The target is an Asp23/Gls24 family envelope stress response protein from Rubrobacteraceae, or possibly one domain of it: MAGELLQLARAASRAALAVEGVAALGTGRFAEAATYEGGEKVTGVVVKDGEVEVHVILSYPLPKPVPQIAGEVAERVSSDTGGRRATVVVEDLEVER

The starting binder is an antibody Fv, numbered sequentially along each chain: VH: EVQLVQSGAEVKKPGESLRISCKGSGYSFIFRFMEWVRQMPGKGLEWMGDILPIVDDTNYSPSFQGHVTISADKSISTAYLQWSSLKASDTAMYYCARANHGAPTAMAYWGQGTLVTVSS VL: DIVMTQTPLSLPVTPGEPASISCKSSQSLSRGSGGNNDLTWYLQKPGQSPQLLIYWASKRASGVPDRFSGSGSGTDFTLKISRVEAEDVGVYYCQNSTHYHRTFGQGTKLEIK

Modelled complex:
Amino acid sequence: MAGELLQLARAASRAALAVEGVAALGTGRFAEAATYEGGEKVTGVVVKDGEVEVHVILSYPLPKPVPQIAGEVAERVSSDTGGRRATVVVEDLEVER
Amino acid sequence: EVQLVQSGAEVKKPGESLRISCKGSGYSFIFRFMEWVRQMPGKGLEWMGDILPIVDDTNYSPSFQGHVTISADKSISTAYLQWSSLKASDTAMYYCARANHGAPTAMAYWGQGTLVTVSS
Amino acid sequence: DIVMTQTPLSLPVTPGEPASISCKSSQSLSRGSGGNNDLTWYLQKPGQSPQLLIYWASKRASGVPDRFSGSGSGTDFTLKISRVEAEDVGVYYCQNSTHYHRTFGQGTKLEIK
Repeated sequence: MAGELLQLARAASRAALAVEGVAALGTGRFAEAATYEGGEKVTGVVVKDGEVEVHVILSYPLPKPVPQIAGEVAERVSSDTGGRRATVVVEDLEVER
Repeated sequence: EVQLVQSGAEVKKPGESLRISCKGSGYSFIFRFMEWVRQMPGKGLEWMGDILPIVDDTNYSPSFQGHVTISADKSISTAYLQWSSLKASDTAMYYCARANHGAPTAMAYWGQGTLVTVSS
Repeated sequence: DIVMTQTPLSLPVTPGEPASISCKSSQSLSRGSGGNNDLTWYLQKPGQSPQLLIYWASKRASGVPDRFSGSGSGTDFTLKISRVEAEDVGVYYCQNSTHYHRTFGQGTKLEIK
């Protein structure tokens, strides 16, 4: 059974990937953006004290402005992680596949 | 183009195990939800559950929790639905579907279906 | 779980006439501020896999003719076909798409009479 940290990271990743315009999760510039617990890893999510940071790669072409996509990601992640403050880092754009 | 290709029809006996598959192509498999839907003969659609392959995390309908296992193999872009011990009541058509990119759970892409028949 | 109730369950229609299908949810499908109504409509034609018609209650999926329209909010939703054609025969399903347990309605079988 996943611990609280891993459950939060999974909830955040599911929330982010359900937003229109999000193509993937990013790893951070130095592969530092991840959550680790019990031998498990969730790439693209950093769980901090009272906060959740999510790294995303957006679809090109964009279906809507970047600030709108980021706001939706933050809202959904916050909602799905017990109201934690969500920080969204947009790392890149990629052609949707 | 996005395609979901399911494994072929199965005829099984009660108590046997079974794993059926759904191979996704034409999209970034690991970052998209893959969902399973049951349709019993002459009946409507039933949502069974989903998997998000990048985090290997599953979400099940209460009706199916503990009765089936949903999994994926990221290396071959394939999702699975499996039973450890089939019952006659598992006779149905099973669809995999991919939620639309960005529309939270609108299933825009569907597999062709796998007919599973469980009888003595 | 959210219960999705469709009416009617059987809908015989004369070609060229309008058709209307109701879907009611046991809980609101509206997401908060700026959110959509997470209600989805599908058509399953005889012998085929389901196909997406409408998402977010009112947005037509790519390739869906504009004679199909969706409306409603909260708990009450409607799918309308302005002029039914022979190719529209099949079973229509609504689906709750806001809850992680994404329940379907019972289906409405549309037939040409």

The site centers on a target helix carrying Arg10, Arg14, Leu17 and Ala18, which runs through a loop at Glu20 into a strand at Ala23 and Ala24. Around it lie strand residues Glu40 to Thr43 and Ser59, helical Glu75, Arg76 and Asp80, and Glu94 and Glu96 near the C-terminus. Every structure and binding outcome here is computed, with nothing measured.

The first variant, heavy-chain p.Phe33Met, replaces a CDR-H1 ring resting against the target's Arg14 and Ala18. It is expected to leave affinity about the same. Methionine only grazes Arg14, but heavy-chain Arg32 gains a hydrogen bond to the target's Leu17 backbone, which may compensate. The starting design remains the running best.

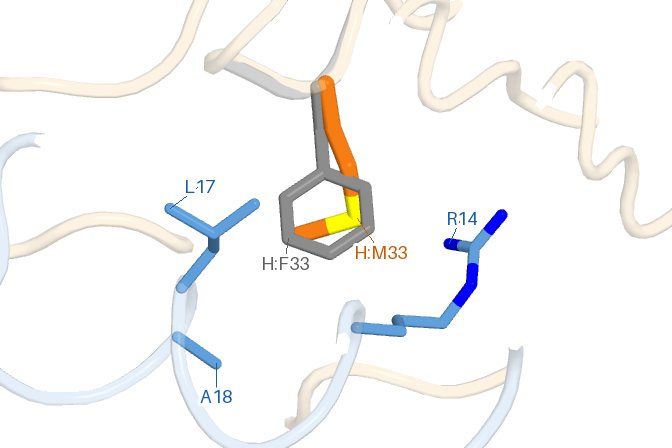
Heavy-chain p.Phe33Met beside Arg14, Leu17 and Ala18, with the old side chain gray, the new one orange and target residues blue. Each close-up shows one of several predicted models, with close polar atoms joined by dashes; the discussion ignores those that don't recur across predictions.

In heavy-chain p.Phe31Leu + p.Leu52Ile, the outgoing CDR-H1 phenylalanine covers the target's Leu17, Ala24 and Leu25, while the CDR-H2 leucine meets Arg14 and Leu17. The pair is expected to reduce affinity. Ile52 keeps both partners, but Leu31 reaches only Ala24. Lost hydrophobic coverage is a plausible cause, though this variant cannot separate the mutations.

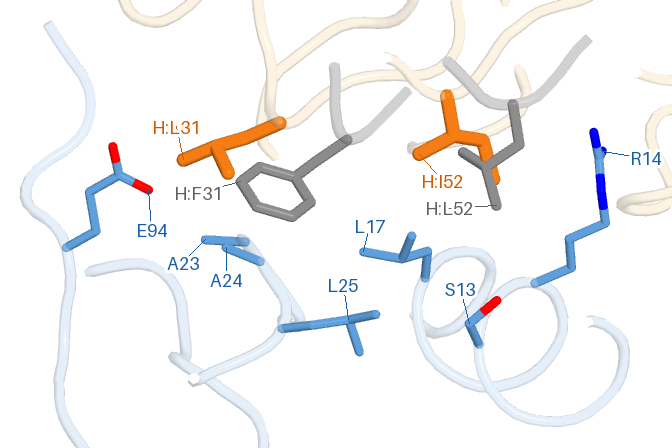
Heavy-chain p.Phe31Leu + p.Leu52Ile near target Arg14, Leu17, Ala24 and Leu25.

Heavy-chain p.Arg32Phe + light-chain p.Ser33Phe swaps out an arginine that hydrogen-bonds to the target's Ala23 backbone and a CDR-L1 serine that brushes Glu75. This is expected to reduce affinity, and no reliable pose emerges. Phenylalanine's side chain cannot donate that hydrogen bond, but either ring could be responsible.

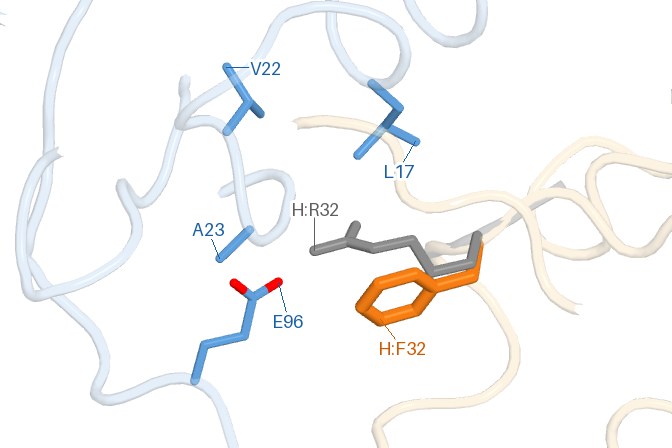
Heavy-chain p.Arg32Phe near target Leu17, Val22, Ala23 and Glu96.

Heavy-chain p.Asp50Ser alters a CDR-H2 residue salt-bridged to the target's Arg14. Affinity is expected to fall. Ser50 finds no lasting partner and the pose shifts, bringing heavy-chain Tyr109 against the target's Arg97. The charge pair probably helps hold the antibody in position.

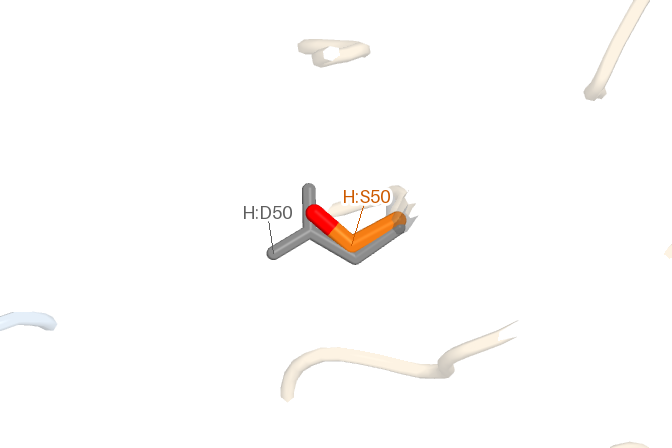
Heavy-chain p.Asp50Ser, with the old binder overlaid on the new pose and no target residue close enough to draw.

Light-chain p.Ser33Thr adds a methyl group to the serine skimming the target's Glu75. Expected affinity is essentially unchanged. Threonine makes no consistent contact, suggesting there is little to lose here. The starting design stays.

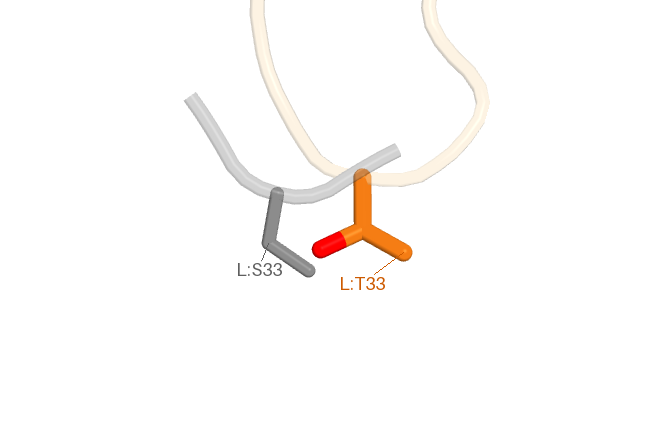
Light-chain p.Ser33Thr, with no target residue close enough to draw.

Heavy-chain p.Val55Tyr enlarges a CDR-H2 side chain nestled against the target's Arg10, Ser13 and Val42. It is expected to reduce affinity. Tyrosine keeps Val42 and hydrogen-bonds to the Thr43 backbone, but leaves Arg10 and Ser13. The ring may be too bulky to sit against the helix.

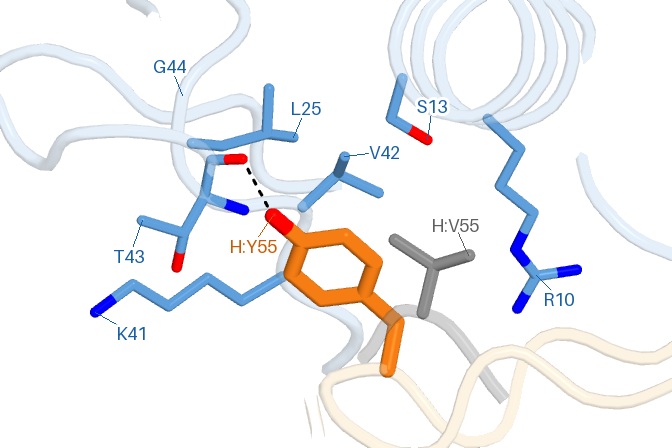
Heavy-chain p.Val55Tyr among target Arg10, Ser13, Val42 and Thr43.

Next comes heavy-chain p.Leu52Ile alone, at the leucine touching the target's Arg14 and Leu17. It is expected to make little difference to affinity, and the running best holds. Isoleucine meets both residues only lightly. That tolerance points to p.Phe31Leu as the likelier cost in the earlier pair.

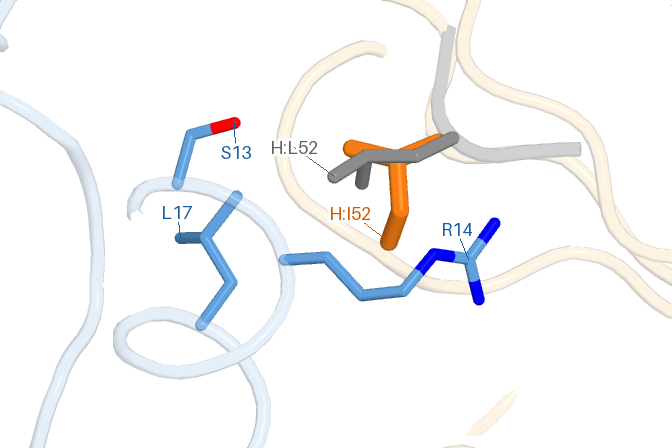
Heavy-chain p.Leu52Ile beside target Ser13, Arg14 and Leu17.

Heavy-chain p.Phe31Ile puts a branched side chain in place of the ring over the target's Leu17, Ala24 and Leu25. It is expected to reduce affinity sharply, and the complex cannot be modelled with confidence. In this design, aliphatic side chains seem to be poor substitutes for the ring.

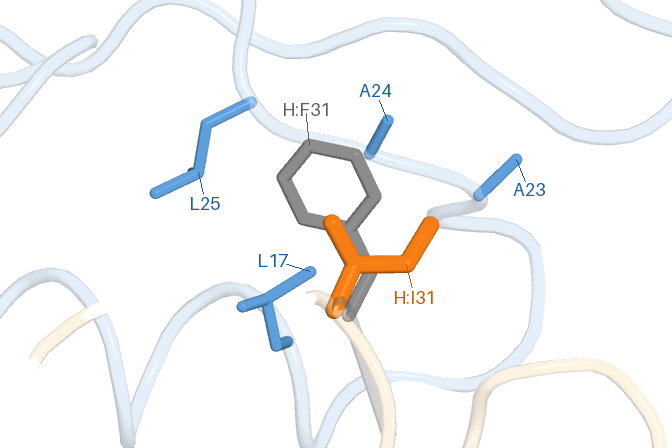
Heavy-chain p.Phe31Ile beside target Leu17, Ala23, Ala24 and Leu25.

Heavy-chain p.Ser28Asn + p.Gly102His changes a CDR-H1 serine with no regular partner and a CDR-H3 glycine that grazes the target's Glu20. The combination is expected to enhance affinity and becomes the running best. Neither new side chain adds a firm contact yet, but heavy-chain His101 gains a backbone-to-backbone hydrogen bond with the target's Gly21. CDR-H3 may be better seated, though neither mutation can take sole credit.

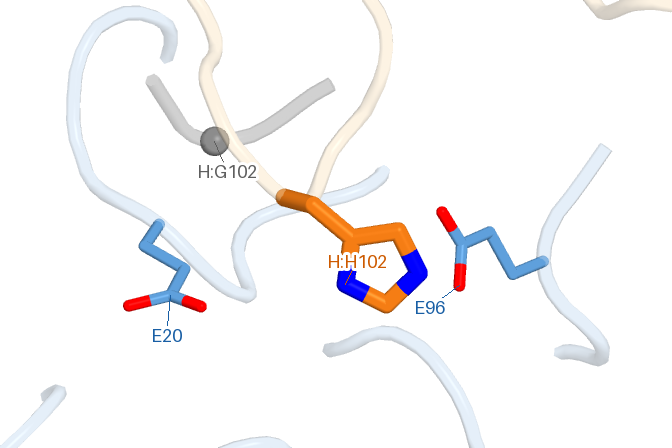
Heavy-chain p.Gly102His near target Glu20 and Glu96, with the old binder overlaid on the new pose.

On that background, heavy-chain p.Leu52Trp revisits the leucine against the target's Arg14 and Leu17. A large reduction in affinity is expected, with no dependable pose. A space that accepts leucine or isoleucine is probably too tight for an indole.

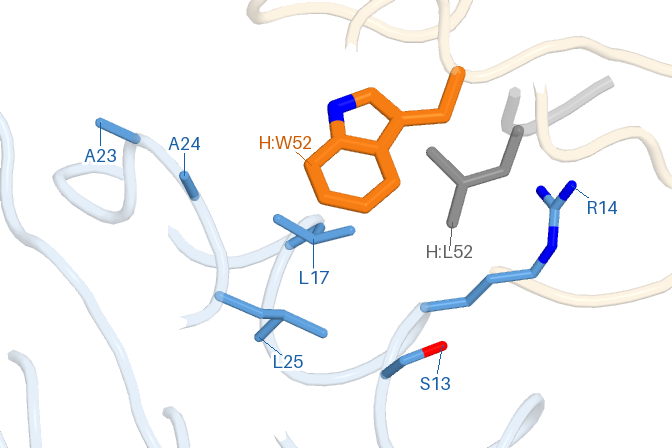
Heavy-chain p.Leu52Trp near target Ser13, Arg14, Leu17 and Leu25.

Light-chain p.Tyr100His changes a CDR-L3 residue with no stable hold on the target. Affinity is expected to stay level. Histidine just reaches the target's Asp80, apparently too lightly to matter, and is not kept.

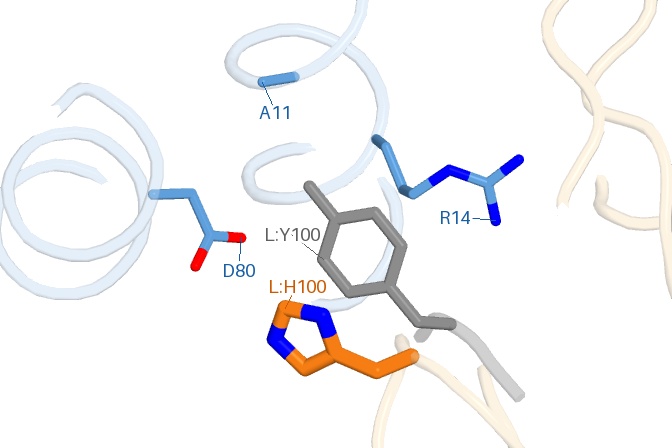
Light-chain p.Tyr100His near target Ala11, Arg14 and Asp80.

Heavy-chain p.Asp50Asn turns the acid paired with the target's Arg14 into an amide. This is expected to reduce affinity. Asparagine is nearly the same shape yet holds no contact, which suggests that the negative charge is what counts.

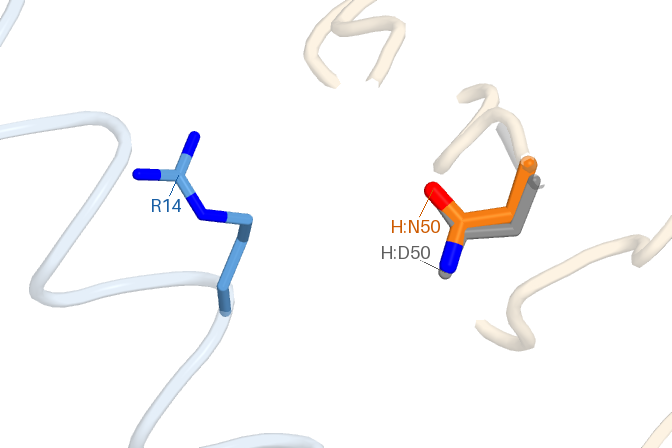
Heavy-chain p.Asp50Asn beside target Arg14.

Heavy-chain p.Val55Asp replaces a valine that now touches the target's Arg10 and Val42, with a backbone hydrogen bond to Arg10. It is expected to enhance affinity, giving a new running best. Aspartate lies along Lys41, Val42 and Thr43, hydrogen-bonding to both the backbone and side chain of Thr43. Heavy-chain Asp57 also gains a salt bridge to the target's Arg10, and light-chain Arg31 gains one to Asp80. A compact carboxylate seems to suit this polar strand better than valine or tyrosine.

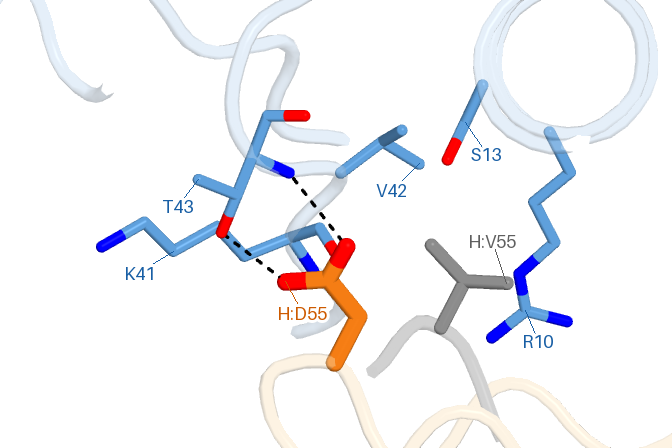
Heavy-chain p.Val55Asp among target Arg10, Lys41, Val42 and Thr43.

Heavy-chain p.Arg32His + p.Asp50Ser changes the arginine now hydrogen-bonded to the target's Val22 and Ala23 backbone, along with the acid facing Arg14. Together they are expected to reduce affinity greatly. His32 keeps only the Ala23 bond, and Ser50 loses the salt bridge. The serine was already unfavorable alone, so the histidine's share is uncertain.

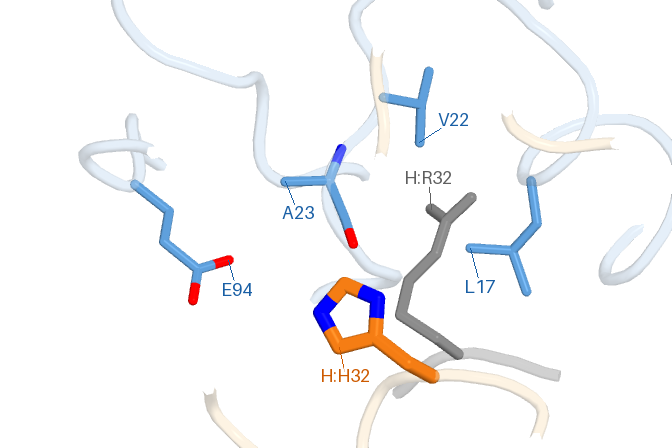
Heavy-chain p.Arg32His near target Leu17, Val22, Ala23 and Glu94.

Heavy-chain p.His102Arg replaces a histidine that by now hydrogen-bonds to the target's Glu96. No real change in affinity is expected, so histidine stays. Arginine drops that bond and merely brushes Glu20, though its charge may compensate in these acidic surroundings.

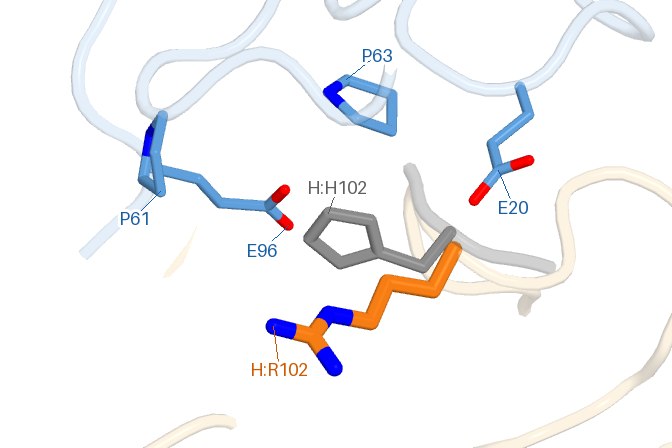
Heavy-chain p.His102Arg near target Glu20 and Glu96.

Heavy-chain p.Asp50Glu + p.Pro104Val lengthens the acid paired with the target's Arg14 and replaces a CDR-H3 proline lying across Ala18, Val19 and Glu20. This variant is expected to reduce affinity substantially. Glu50 keeps the salt bridge, but Val104 touches only Ala18, and heavy-chain His101 loses its contacts with the target's Gly21 and Ala23. Proline's rigidity may be what keeps the loop in shape.

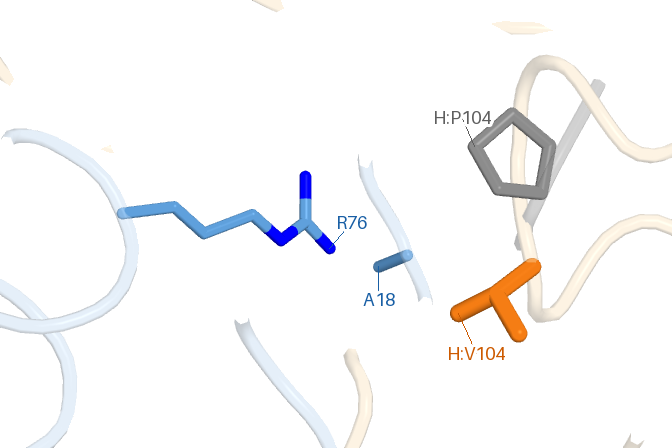
Heavy-chain p.Pro104Val near target Ala18 and Arg76, with the old binder overlaid on the new pose.

Heavy-chain p.Asp50Glu by itself again changes the partner of the target's Arg14. It is expected to leave affinity much as it is, and aspartate stays. The salt bridge survives, so either acid seems to serve, implicating p.Pro104Val in the previous loss.

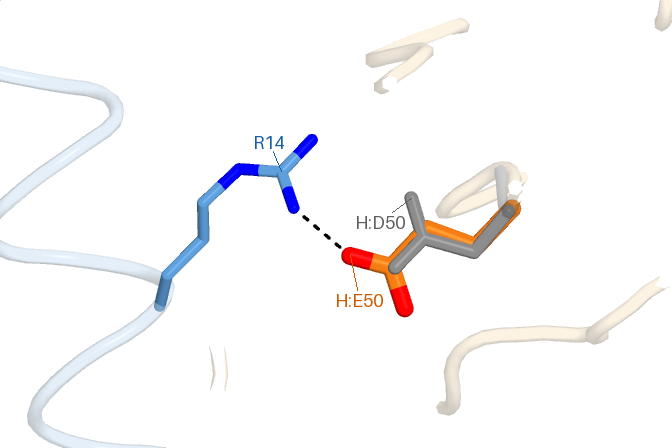
Heavy-chain p.Asp50Glu beside target Arg14.

Heavy-chain p.Phe31Asp replaces a ring that, in the running best, touches only the target's Ala24. The mutation is expected to enhance affinity and is carried forward. Aspartate keeps Ala24 but sits near the like-charged Glu94, so the contacts do not explain the gain. The ring had already left Leu17 and Leu25, which may make it easier to replace than when leucine and isoleucine were tried.

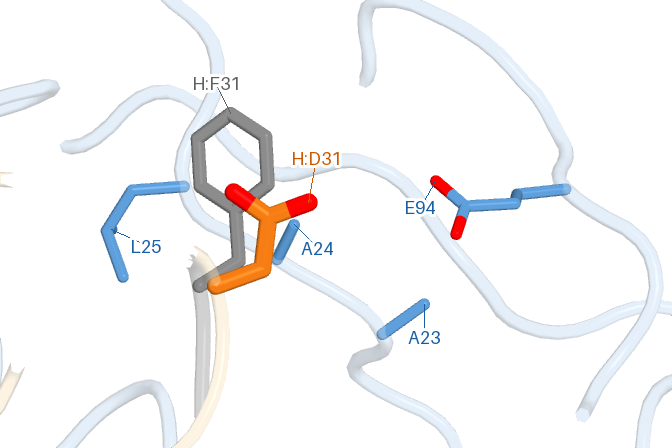
Heavy-chain p.Phe31Asp near target Ala23, Ala24, Leu25 and Glu94.

The best design overall carries heavy-chain p.Ser28Asn + p.Phe31Asp + p.Val55Asp + p.Gly102His. It has a confidently modelled interface and is expected to enhance affinity greatly over the start: VH: EVQLVQSGAEVKKPGESLRISCKGSGYNFIDRFMEWVRQMPGKGLEWMGDILPIDDDTNYSPSFQGHVTISADKSISTAYLQWSSLKASDTAMYYCARANHHAPTAMAYWGQGTLVTVSS VL: DIVMTQTPLSLPVTPGEPASISCKSSQSLSRGSGGNNDLTWYLQKPGQSPQLLIYWASKRASGVPDRFSGSGSGTDFTLKISRVEAEDVGVYYCQNSTHYHRTFGQGTKLEIK

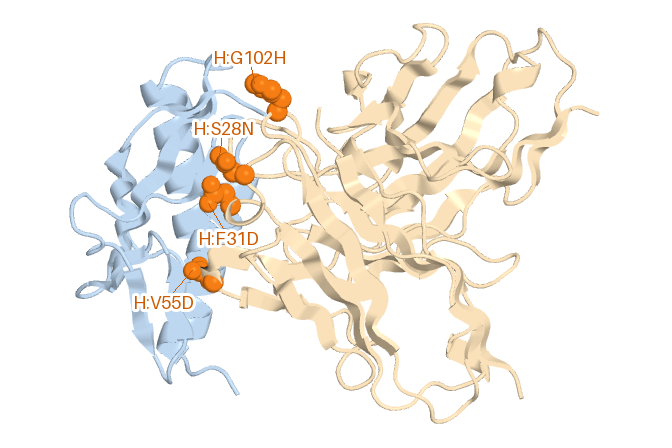
The final complex, with the target pale blue, the binder pale orange and side chains that differ from the start as orange spheres.

Against this target, the predictions favor acids in CDR-H2: aspartate or glutamate at heavy-chain 50 for the target's Arg14, aspartate at 55 for Thr43, and Asp57, never varied, bridging Arg10 and Arg14. They favor a medium aliphatic side chain at heavy-chain 52, against Leu17. Heavy-chain Arg32, His101 and Pro104 hold the target's stretch from Ala18 to Ala23 and look worth keeping, while heavy-chain Asn28 and His102 end up hydrogen-bonded to Glu94 and Glu96. The light chain adds polar contacts around the target's Glu75, Arg76 and Asp80.

The changes the predictions disfavor are neutralizing heavy-chain 50, placing large aromatics at 52 or 55 and, probably, removing the proline at 104. Heavy-chain 31 appears to depend on context: aliphatic replacements fare poorly while its ring covers the hydrophobic patch, and aspartate is favored in a design where the ring has largely left it.